User: The target is a CYTH domain-containing protein from Nitrosomonadales.

Its sequence is: MESIYLMHTEIELKLLINKADIPALMNHPLLNGINSERKSLRNIYLDTPDLTLVKQKMAFRMRLVDSLWIQTVKGGGKVEGGLHQRNEWEVEVEGEKPDFEKLAQSPWYSVFTPEVQDAMMPVFETNFWRTTWLLELPRGVVELALDVGEIQVSNLTEPICEVELELKSGEPEALFELAELLNKTVTLQTEDKSKAERGYALFAKSKSLKSV

The starting design, a 93-residue minibinder, is: GKLILKSTVDDKKKHRFLQLVMEALGKFRMVVRAVKKPNPDGSDIPIYAFSFIFDLDKLSEKEQKELIERAEKLREKLKKMGGSMPELDISIE

Modelled complex:
Amino acid sequence: MESIYLMHTEIELKLLINKADIPALMNHPLLNGINSERKSLRNIYLDTPDLTLVKQKMAFRMRLVDSLWIQTVKGGGKVEGGLHQRNEWEVEVEGEKPDFEKLAQSPWYSVFTPEVQDAMMPVFETNFWRTTWLLELPRGVVELALDVGEIQVSNLTEPICEVELELKSGEPEALFELAELLNKTVTLQTEDKSKAERGYALFAKSKSLKSV
Amino acid sequence: GKLILKSTVDDKKKHRFLQLVMEALGKFRMVVRAVKKPNPDGSDIPIYAFSFIFDLDKLSEKEQKELIERAEKLREKLKKMGGSMPELDISIE
């Protein structure tokens, strides 16, 4: 049996943007002449009722993009000053149900015991539009992503309005240099919380309200 | 062109081996092909044939040199670990 997946360390700078400043970002001179791509991303995050994955600083999600389901595990790494470094494994799967057999060959499969697999359930969703530009800079190639949408748990929602600068090649310094240039005209604030961390917080809030 | 790293590792060493690969080469995006096989020694411990594939056409000359250097250093590290870790075969297509 053969498995094919994508593996790398994702390195990105996460920045909050006010919704009112989005036009200034989209018209920024650094983006002039660069074609953007815009995609709708639906993400279903799964964990056990005991939150086995998040307790180990891992996240498991099923993402729908371009009519394709992509199964992603993120784990390990660190966050400091808005810079997120996480190990990432992705594989295309046929539907929205997890395919744990494809995970068997990942470096972190030991967390997904049969008991964990059987207990996996949706905990929250994120749904957002992602607009991306690919920037070739002196110190690297950076993907700028503008994410606008929401995090959803039961009846609760929380807005997503953020910029991610993902290092595609080169040095992490390219991310901070780009952020500095953008900040000359667009207010951007570093964010240490991932969408997943915010989703788990909203999930916890939803559980507290239901217990009443 | 492509840089291709190949190795065969049993299931007991798989986790540590893959973490070493990610630690050394995770900066670079890789496609991993993995084939699970029965152990030829007849034990219940399966073996995995891994291919780690890097698309050199998406990398600058500086990045290609760094990737190759890191791959060679990883191979040397695995050799120094002896029989506890598998050997790594490196090729360019």
């Amino acid at each position: 049996m053969e498995s094919i997946y994508l593996m790398h360390t994702e390195i990105e700078l996460k920045l909050l943007i006010n919704k009112a400043d989005i036009p200034a970002l989209m018209n920024h001179p650094l983006l002039n002449g660069i074609n953007s791509e815009r995609k709708s991303l639906r993400n279903i995050y799964l964990d056990t009722p005991d939150l086995t994955l998040v307790k180990q600083k891992m996240a498991f999600r099923m993402r729908l993009v371009d009519s394709l389901w992509i199964q992603t595990v993120k784990g390990g790494g660190k966050v400091e000053g808005g810079l997120h470094q996480r190990n990432e494994w992705e594989v295309e799967v046929e539907g929205e149900k997890p395919d744990f057999e494809k995970l068997a060959q990942s470096p972190w499969y030991s967390v997904f015991t049969p008991e964990v697999q059987d207990a996996m359930m949706p905990v929250f969703e994120t749904n957002f539009w992602r607009t991306t530009w690919l920037l070739e800079l002196p110190r690297g190639v950076v993907e700028l992503a503008l994410d606008v949408g929401e995090i959803q748990v039961s009846n609760l929602t929380e807005p997503i309005c953020e910029v991610e600068l993902e290092l595609k090649s080169g040095e992490p310094e390219a991310l901070f240099e780009l952020a500095e240039l953008l900040n000359k005209t667009v207010t951007l604030q570093t964010e240490d919380k991932s969408k997943a961390e915010r989703g788990y917080a909203l999930f916890a809030k939803s559980k507290s309200l239901k217990s009443v | 062109g492509k840089l291709i790293l190949k190795s065969t590792v049993d299931d007991k060493k798989k986790h540590r081996f893959l973490q070493l690969v990610m630690e050394a080469l995770g900066k670079f995006r890789m496609v991993v092909r993995a084939v699970k096989k029965p152990n030829p020694d007849g034990s219940d411990i399966p073996i995995y044939a891994f291919s780690f594939i890097f698309d050199l056409d998406k990398l600058s000359e500086k990045e290609q040199k760094e990737l190759i250097e890191r791959a060679e250093k990883l191979r040397e590290k695995l050799k120094k670990m002896g029989g506890s870790m598998p050997e790594l075969d490196i090729s360019i297509e």

Where does it sit on the target?

Expert: Its second strand pairs with the target's N-terminal strand, while its first helix lies against target M7 and the stretch from A104 to P107. Every structure and binding verdict here comes from computation rather than experiment.

User: Each candidate is compared with the parent, the best design so far. Consider the binder swaps K14→R, M22→V and E63→D. Do they raise, lower or preserve binding?

Expert: They lower predicted binding. In the binder's first helix, M22 reaches target M7, H8, N87 and W89, whereas valine reaches only M7. R14 keeps the hydrogen bond to target A104 and adds contact with Y109, and D63 keeps the bond to target G170 but leaves S169. Valine's short reach is a plausible cause, though not isolated.

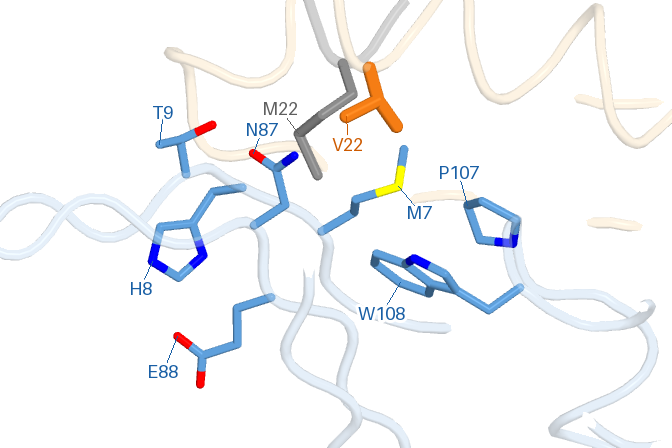
M22→V near target M7, H8 and N87, with the old side chain gray, the new one orange and target residues blue. Dashes in these pictures mark polar contacts in a single prediction; the description keeps to bonds found in a majority of the models.

User: Tag the V32→W candidate as better, worse or a tie.

Expert: Far worse, by prediction. Binder V32, in the pairing strand, makes a backbone hydrogen bond with target Y5 and rests against Y5 and M7. With tryptophan no reliable complex emerges, suggesting that the ring is too large here.

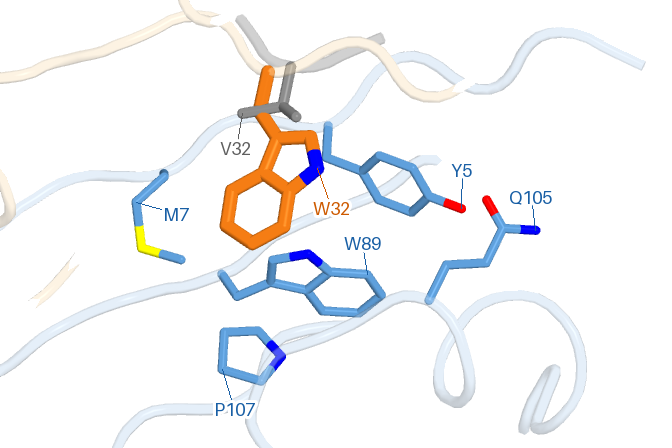
V32→W beside target Y5, M7 and W89.

User: After G26→A, does the binder bind more or less avidly?

Expert: Apparently neither; modelled binding looks unchanged, so the parent stays. This binder loop keeps its backbone pairing with target T9, adds another hydrogen bond to it and now touches H8. Binder M22 meanwhile trades target H8 for P107 and W108. A methyl group seems to fit without benefit.

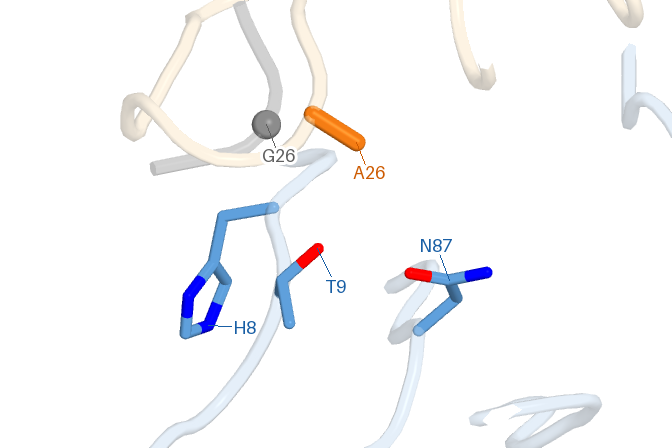
G26→A beside target H8, T9 and N87.

User: Characterise the binding outcome of K14→E, Q19→M and M22→S.

Expert: Impaired binding is predicted. In the parent's first helix, K14 bonds to target A104, Q19 grazes target P107, and M22 nestles among target M7, H8, N87 and W89. The candidate has no dependable pose, so lost packing from the small serine is only a guess.

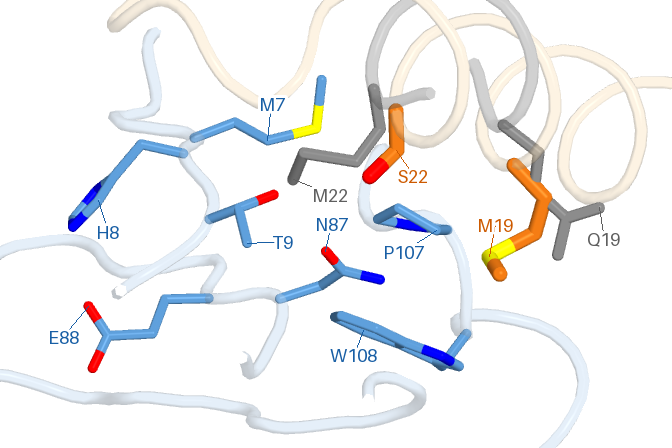
M22→S and Q19→M near target M7, H8, N87 and P107.

User: Would you keep the A34→K candidate or drop it?

Expert: Drop it; computed binding suffers. Like alanine, lysine on the pairing strand bonds to the backbone of target S3 and touches Q105. However, binder Y48 loses target Q105 and binder L18 loses target S106, so the long side chain may unsettle its neighbours.

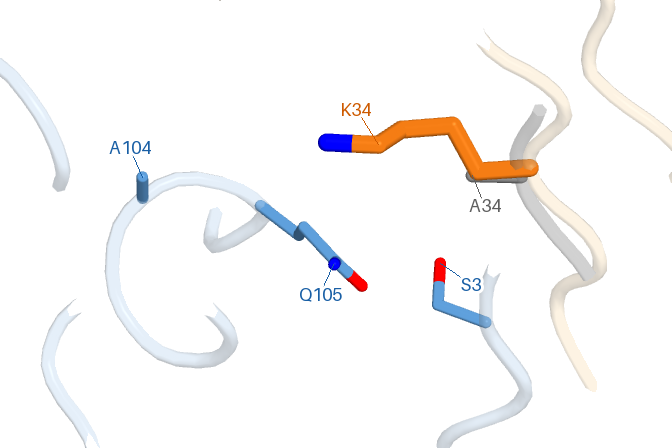
A34→K beside target S3, A104 and Q105.

User: Were the binder to carry L18→M, V32→F and R33→I, how would it fare?

Expert: Likely worse than the parent. Binder residue 18 shifts from target S106 and P107 to M7 and W89. F32 stays paired and adds target W89 and Q105, while I33 gives up the salt bridge to target E2 and packing against I4. Lost charge pairing or crowding could outweigh the new contacts.

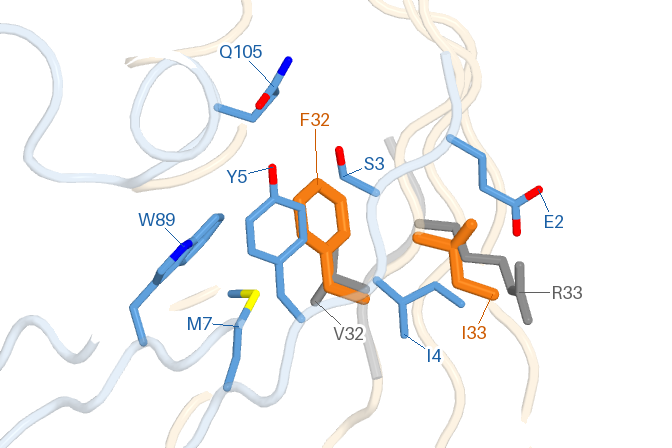
V32→F and R33→I near target E2, I4, Y5 and W89.

User: Consider L18→V. Does it raise, lower or preserve binding?

Expert: It preserves predicted binding, and the parent stays. From the first helix, valine still meets target P107 and exchanges S106 for M7. A smaller hydrophobic side chain seems sufficient.

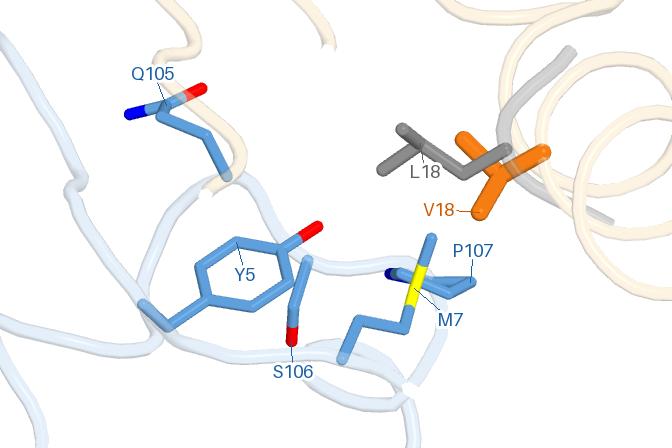
L18→V beside target M7, S106 and P107.

User: Tag the candidate with M22→A, A34→L and Y48→E: better, worse or tie?

Expert: Worse, as modelled. A22 retains only target M7, and E48, on the third strand, scarcely reaches target Q105, where tyrosine rests. L34 keeps alanine's contacts. Binder K14 and R29 also lose their hydrogen bonds to target A104 and H8. Thinner packing may explain it, but no swap can be singled out.

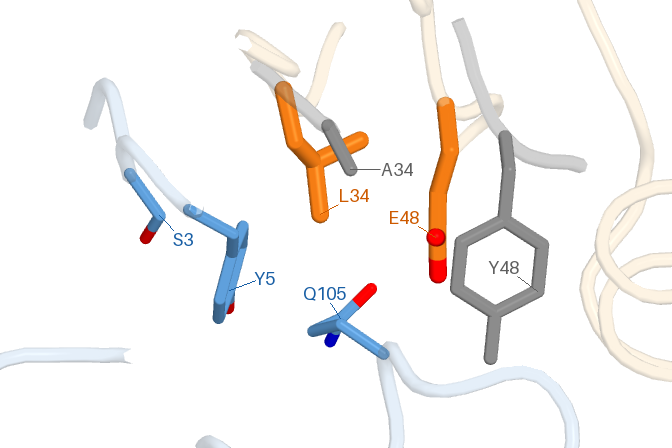
A34→L and Y48→E near target S3, Y5 and Q105.

User: After M30→F, R33→H and Y48→L, is binding more or less avid?

Expert: Far less avid, the prediction suggests, with no trustworthy pose. In the parent, M30 pairs with and leans on target M7, R33 forms the salt bridge to target E2, and Y48 meets target Q105. Changing shape and charge together may undermine the strand pairing.

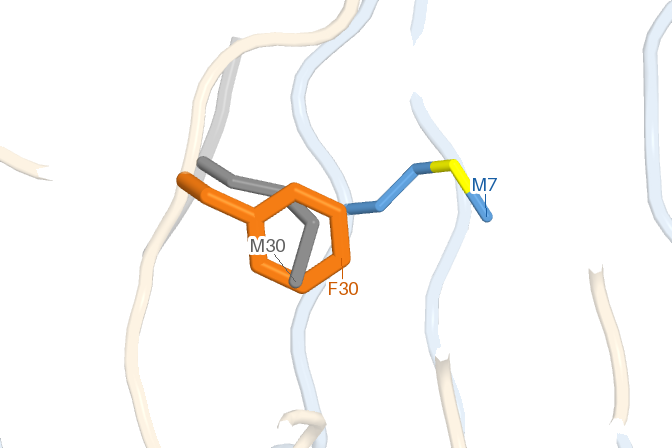
M30→F beside target M7.

User: Characterise the outcome of F28→T, V32→K and K36→Y.

Expert: Severely impaired binding is expected, and no convincing complex forms. The parent's loop residue F28 only brushes target M7 and H8, while its V32 and K36 pair with target Y5 and M1. Putting a charge in valine's hydrophobic niche is a likely cost, though the other swaps may contribute.

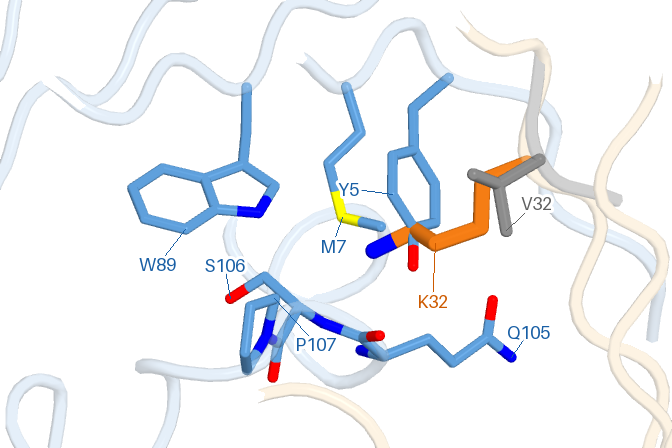
V32→K laid onto the parent's pose, near target Y5, M7 and W89.

User: Would you keep or drop H15→S, M22→Q and A34→S?

Expert: Either way; predicted binding hardly shifts, so the parent stays. S15 gives up histidine's packing against target P107. Q22 still reaches target M7 and N87 and hydrogen-bonds to T9 and the H8 backbone, while S34 adds a hydrogen bond to target Q105. Polar gains may balance lost packing.

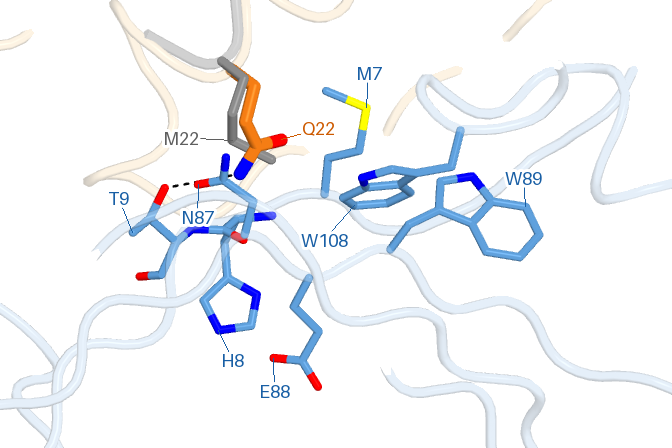
M22→Q among target M7, H8, T9 and N87.

User: Were the binder to carry K14→N, H15→S and A34→S, how would it fare?

Expert: Likely better, and this becomes the parent. N14 preserves the bond to target A104, and S34 turns packing against target Q105 into a hydrogen bond. S15 only skims the target, but binder Q19 now lies against target P107 and bonds to its backbone, and binder L18 gains target Q105. Smaller polar residues may let the helix settle, though the credit belongs to the set.

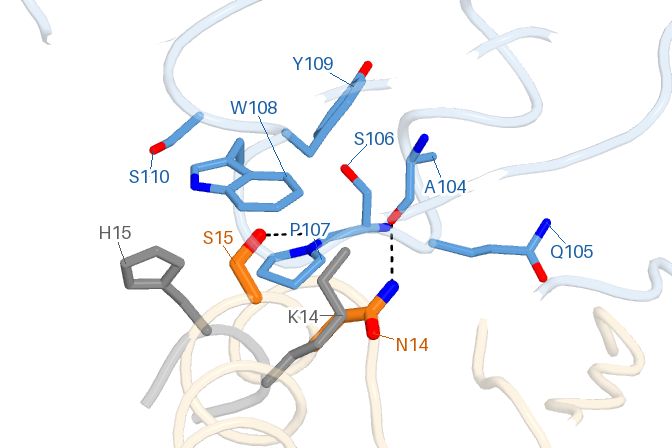
H15→S and K14→N near target A104, S106, P107 and Y109.

User: Consider N14→D, S34→A and E63→R. Do they raise, lower or preserve binding?

Expert: They lower computed binding. Each removes a hydrogen bond: D14 to target A104, A34 to target Q105, and R63, in the second helix, to target G170. A34 stays paired with target S3 and touches Y5, which apparently cannot make up the combined loss.

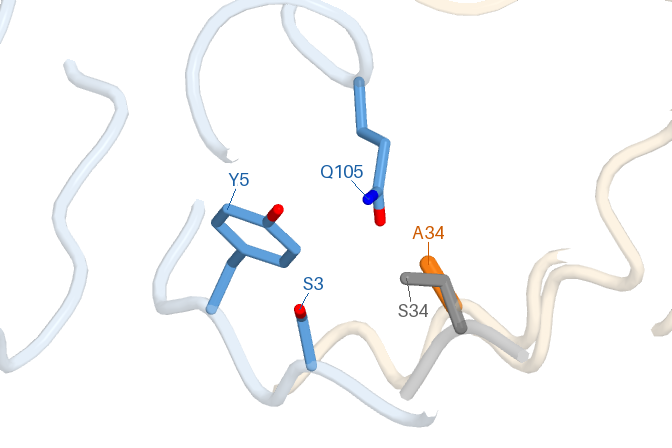
S34→A beside target S3, Y5 and Q105.

User: Tag L18→Q, V35→I and E63→D: better, worse or tie?

Expert: A predicted tie, leaving the parent in place. Q18 keeps target P107 and hydrogen-bonds to Y5 and the Q105 backbone. I35 touches target E2 as valine does. D63 loses its bond to target G170, and binder N14 and Q19 lose theirs to target A104 and P107, so gains and losses may cancel.

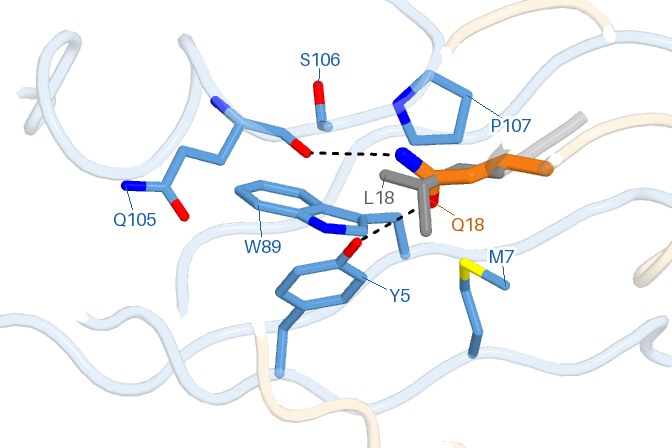
L18→Q beside target Y5, Q105 and P107.

User: After F50→N, does the binder bind more or less avidly?

Expert: More avidly, the prediction suggests, making this the parent. On the binder's third strand, F50 only grazes target Q105, and asparagine makes no lasting target contact. Binder N14 even loses its bond to target A104. The contacts don't explain this gain.

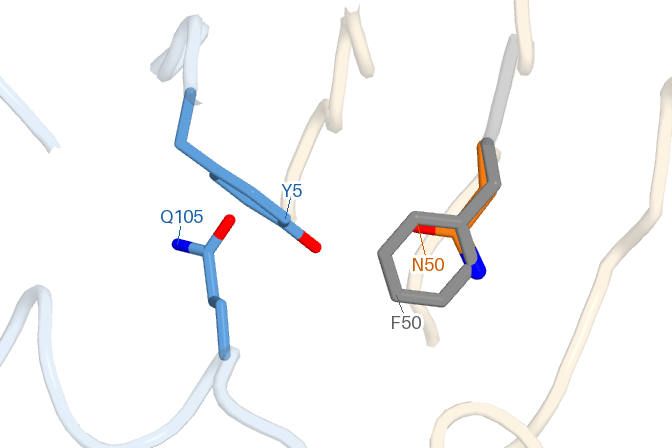
F50→N near target Y5 and Q105.

User: Characterise the outcome of M22→E, N50→D and E63→D.

Expert: Greatly impaired binding, as computed. E22 keeps target M7 and N87 but loses H8, D50 stays clear of the target, and D63 retains the bond to target G170. Binder S15 loses a bond it makes in the parent to the backbone of target P107. Partly burying a charge at position 22 could be costly, but that swap is not isolated.

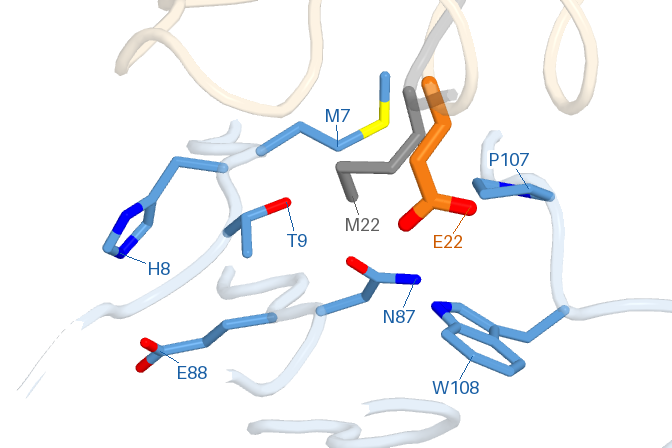
M22→E among target M7, H8, N87 and E88.

User: Would you keep or drop D11→E, V35→I and E63→D?

Expert: Keep them; predicted binding improves, and this becomes the parent. In the first helix, the longer E11 just reaches target A104 and Y109. I35 still meets target E2, D63 loses the bond to target G170, and binder V32 slips off target M7. These contacts offer little explanation. V35→I and E63→D also appear in an earlier tie, but its different background prevents crediting E11 alone.

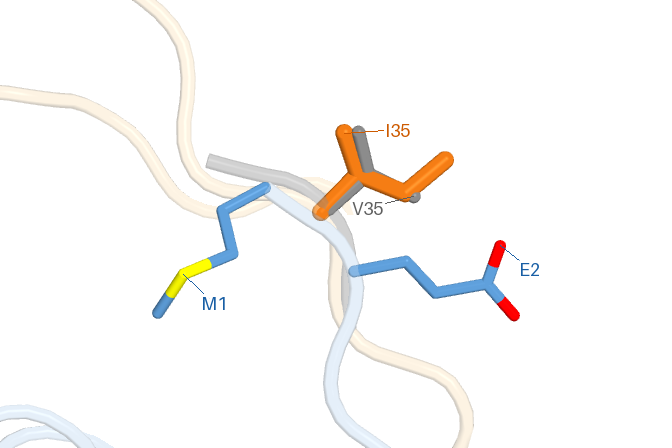
V35→I beside target M1 and E2.

User: Were the binder to carry L18→F, how would it fare?

Expert: Likely worse than the parent. Phenylalanine keeps target S106 and P107 and adds M7 and Q105, while binder N14 and V32 regain target A104 and M7. The contacts don't account for the decline, though the rigid ring might strain the fit.

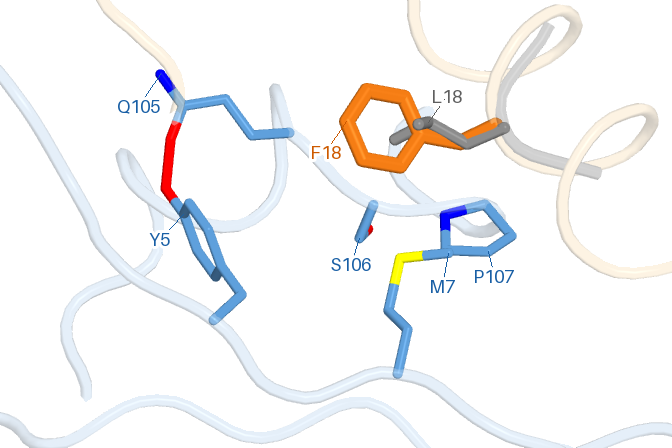
L18→F among target M7, Q105, S106 and P107.

User: Which design is best overall?

Expert: The one carrying D11→E, K14→N, H15→S, A34→S, V35→I, F50→N and E63→D. It is predicted to bind far better than the start, with a confidently modelled interface.

Its sequence is: GKLILKSTVDEKKNSRFLQLVMEALGKFRMVVRSIKKPNPDGSDIPIYANSFIFDLDKLSEKDQKELIERAEKLREKLKKMGGSMPELDISIE

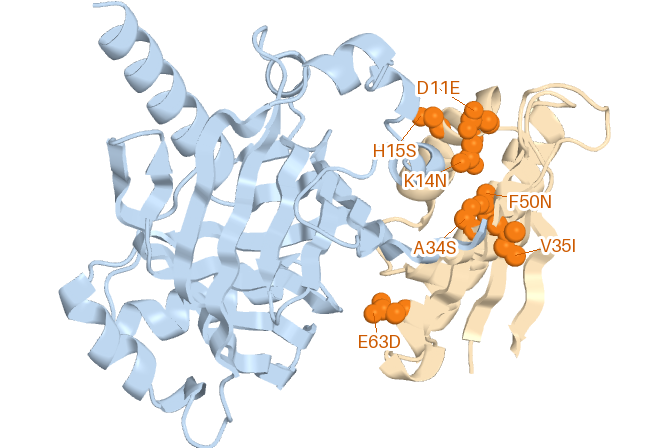
The final complex, with the target pale blue, the binder pale orange and side chains that differ from the start as orange spheres.

User: What does this target want from a binder?

Expert: The predictions favor a strand whose M30, V32, S34 and K36 pair with the backbones of target M7, Y5, S3 and M1, extended by binder G26 against target T9. Along it, they favor compact valine at 32, arginine at 33 opposite target E2, and a small hydrogen-bonding residue at 34 facing target Q105, which binder Y48 also contacts.

On the binder's first helix, they favor a long, uncharged residue at 22 reaching target M7 and N87, and modest size at 18. The small polar N14 and S15 do well alongside S34, with binder S15 and Q19 bonding to the backbone of target P107. At binder position 50, asparagine is preferred to phenylalanine for unclear reasons.

The clearest swaps to avoid are V32→W, L18→F and A34→K. With less certainty, since they come in combinations, the predictions also disfavor lysine or phenylalanine at 32, short or acidic residues at 22, and replacing binder R33 or Y48. Extra contacts alone do not ensure better predicted binding.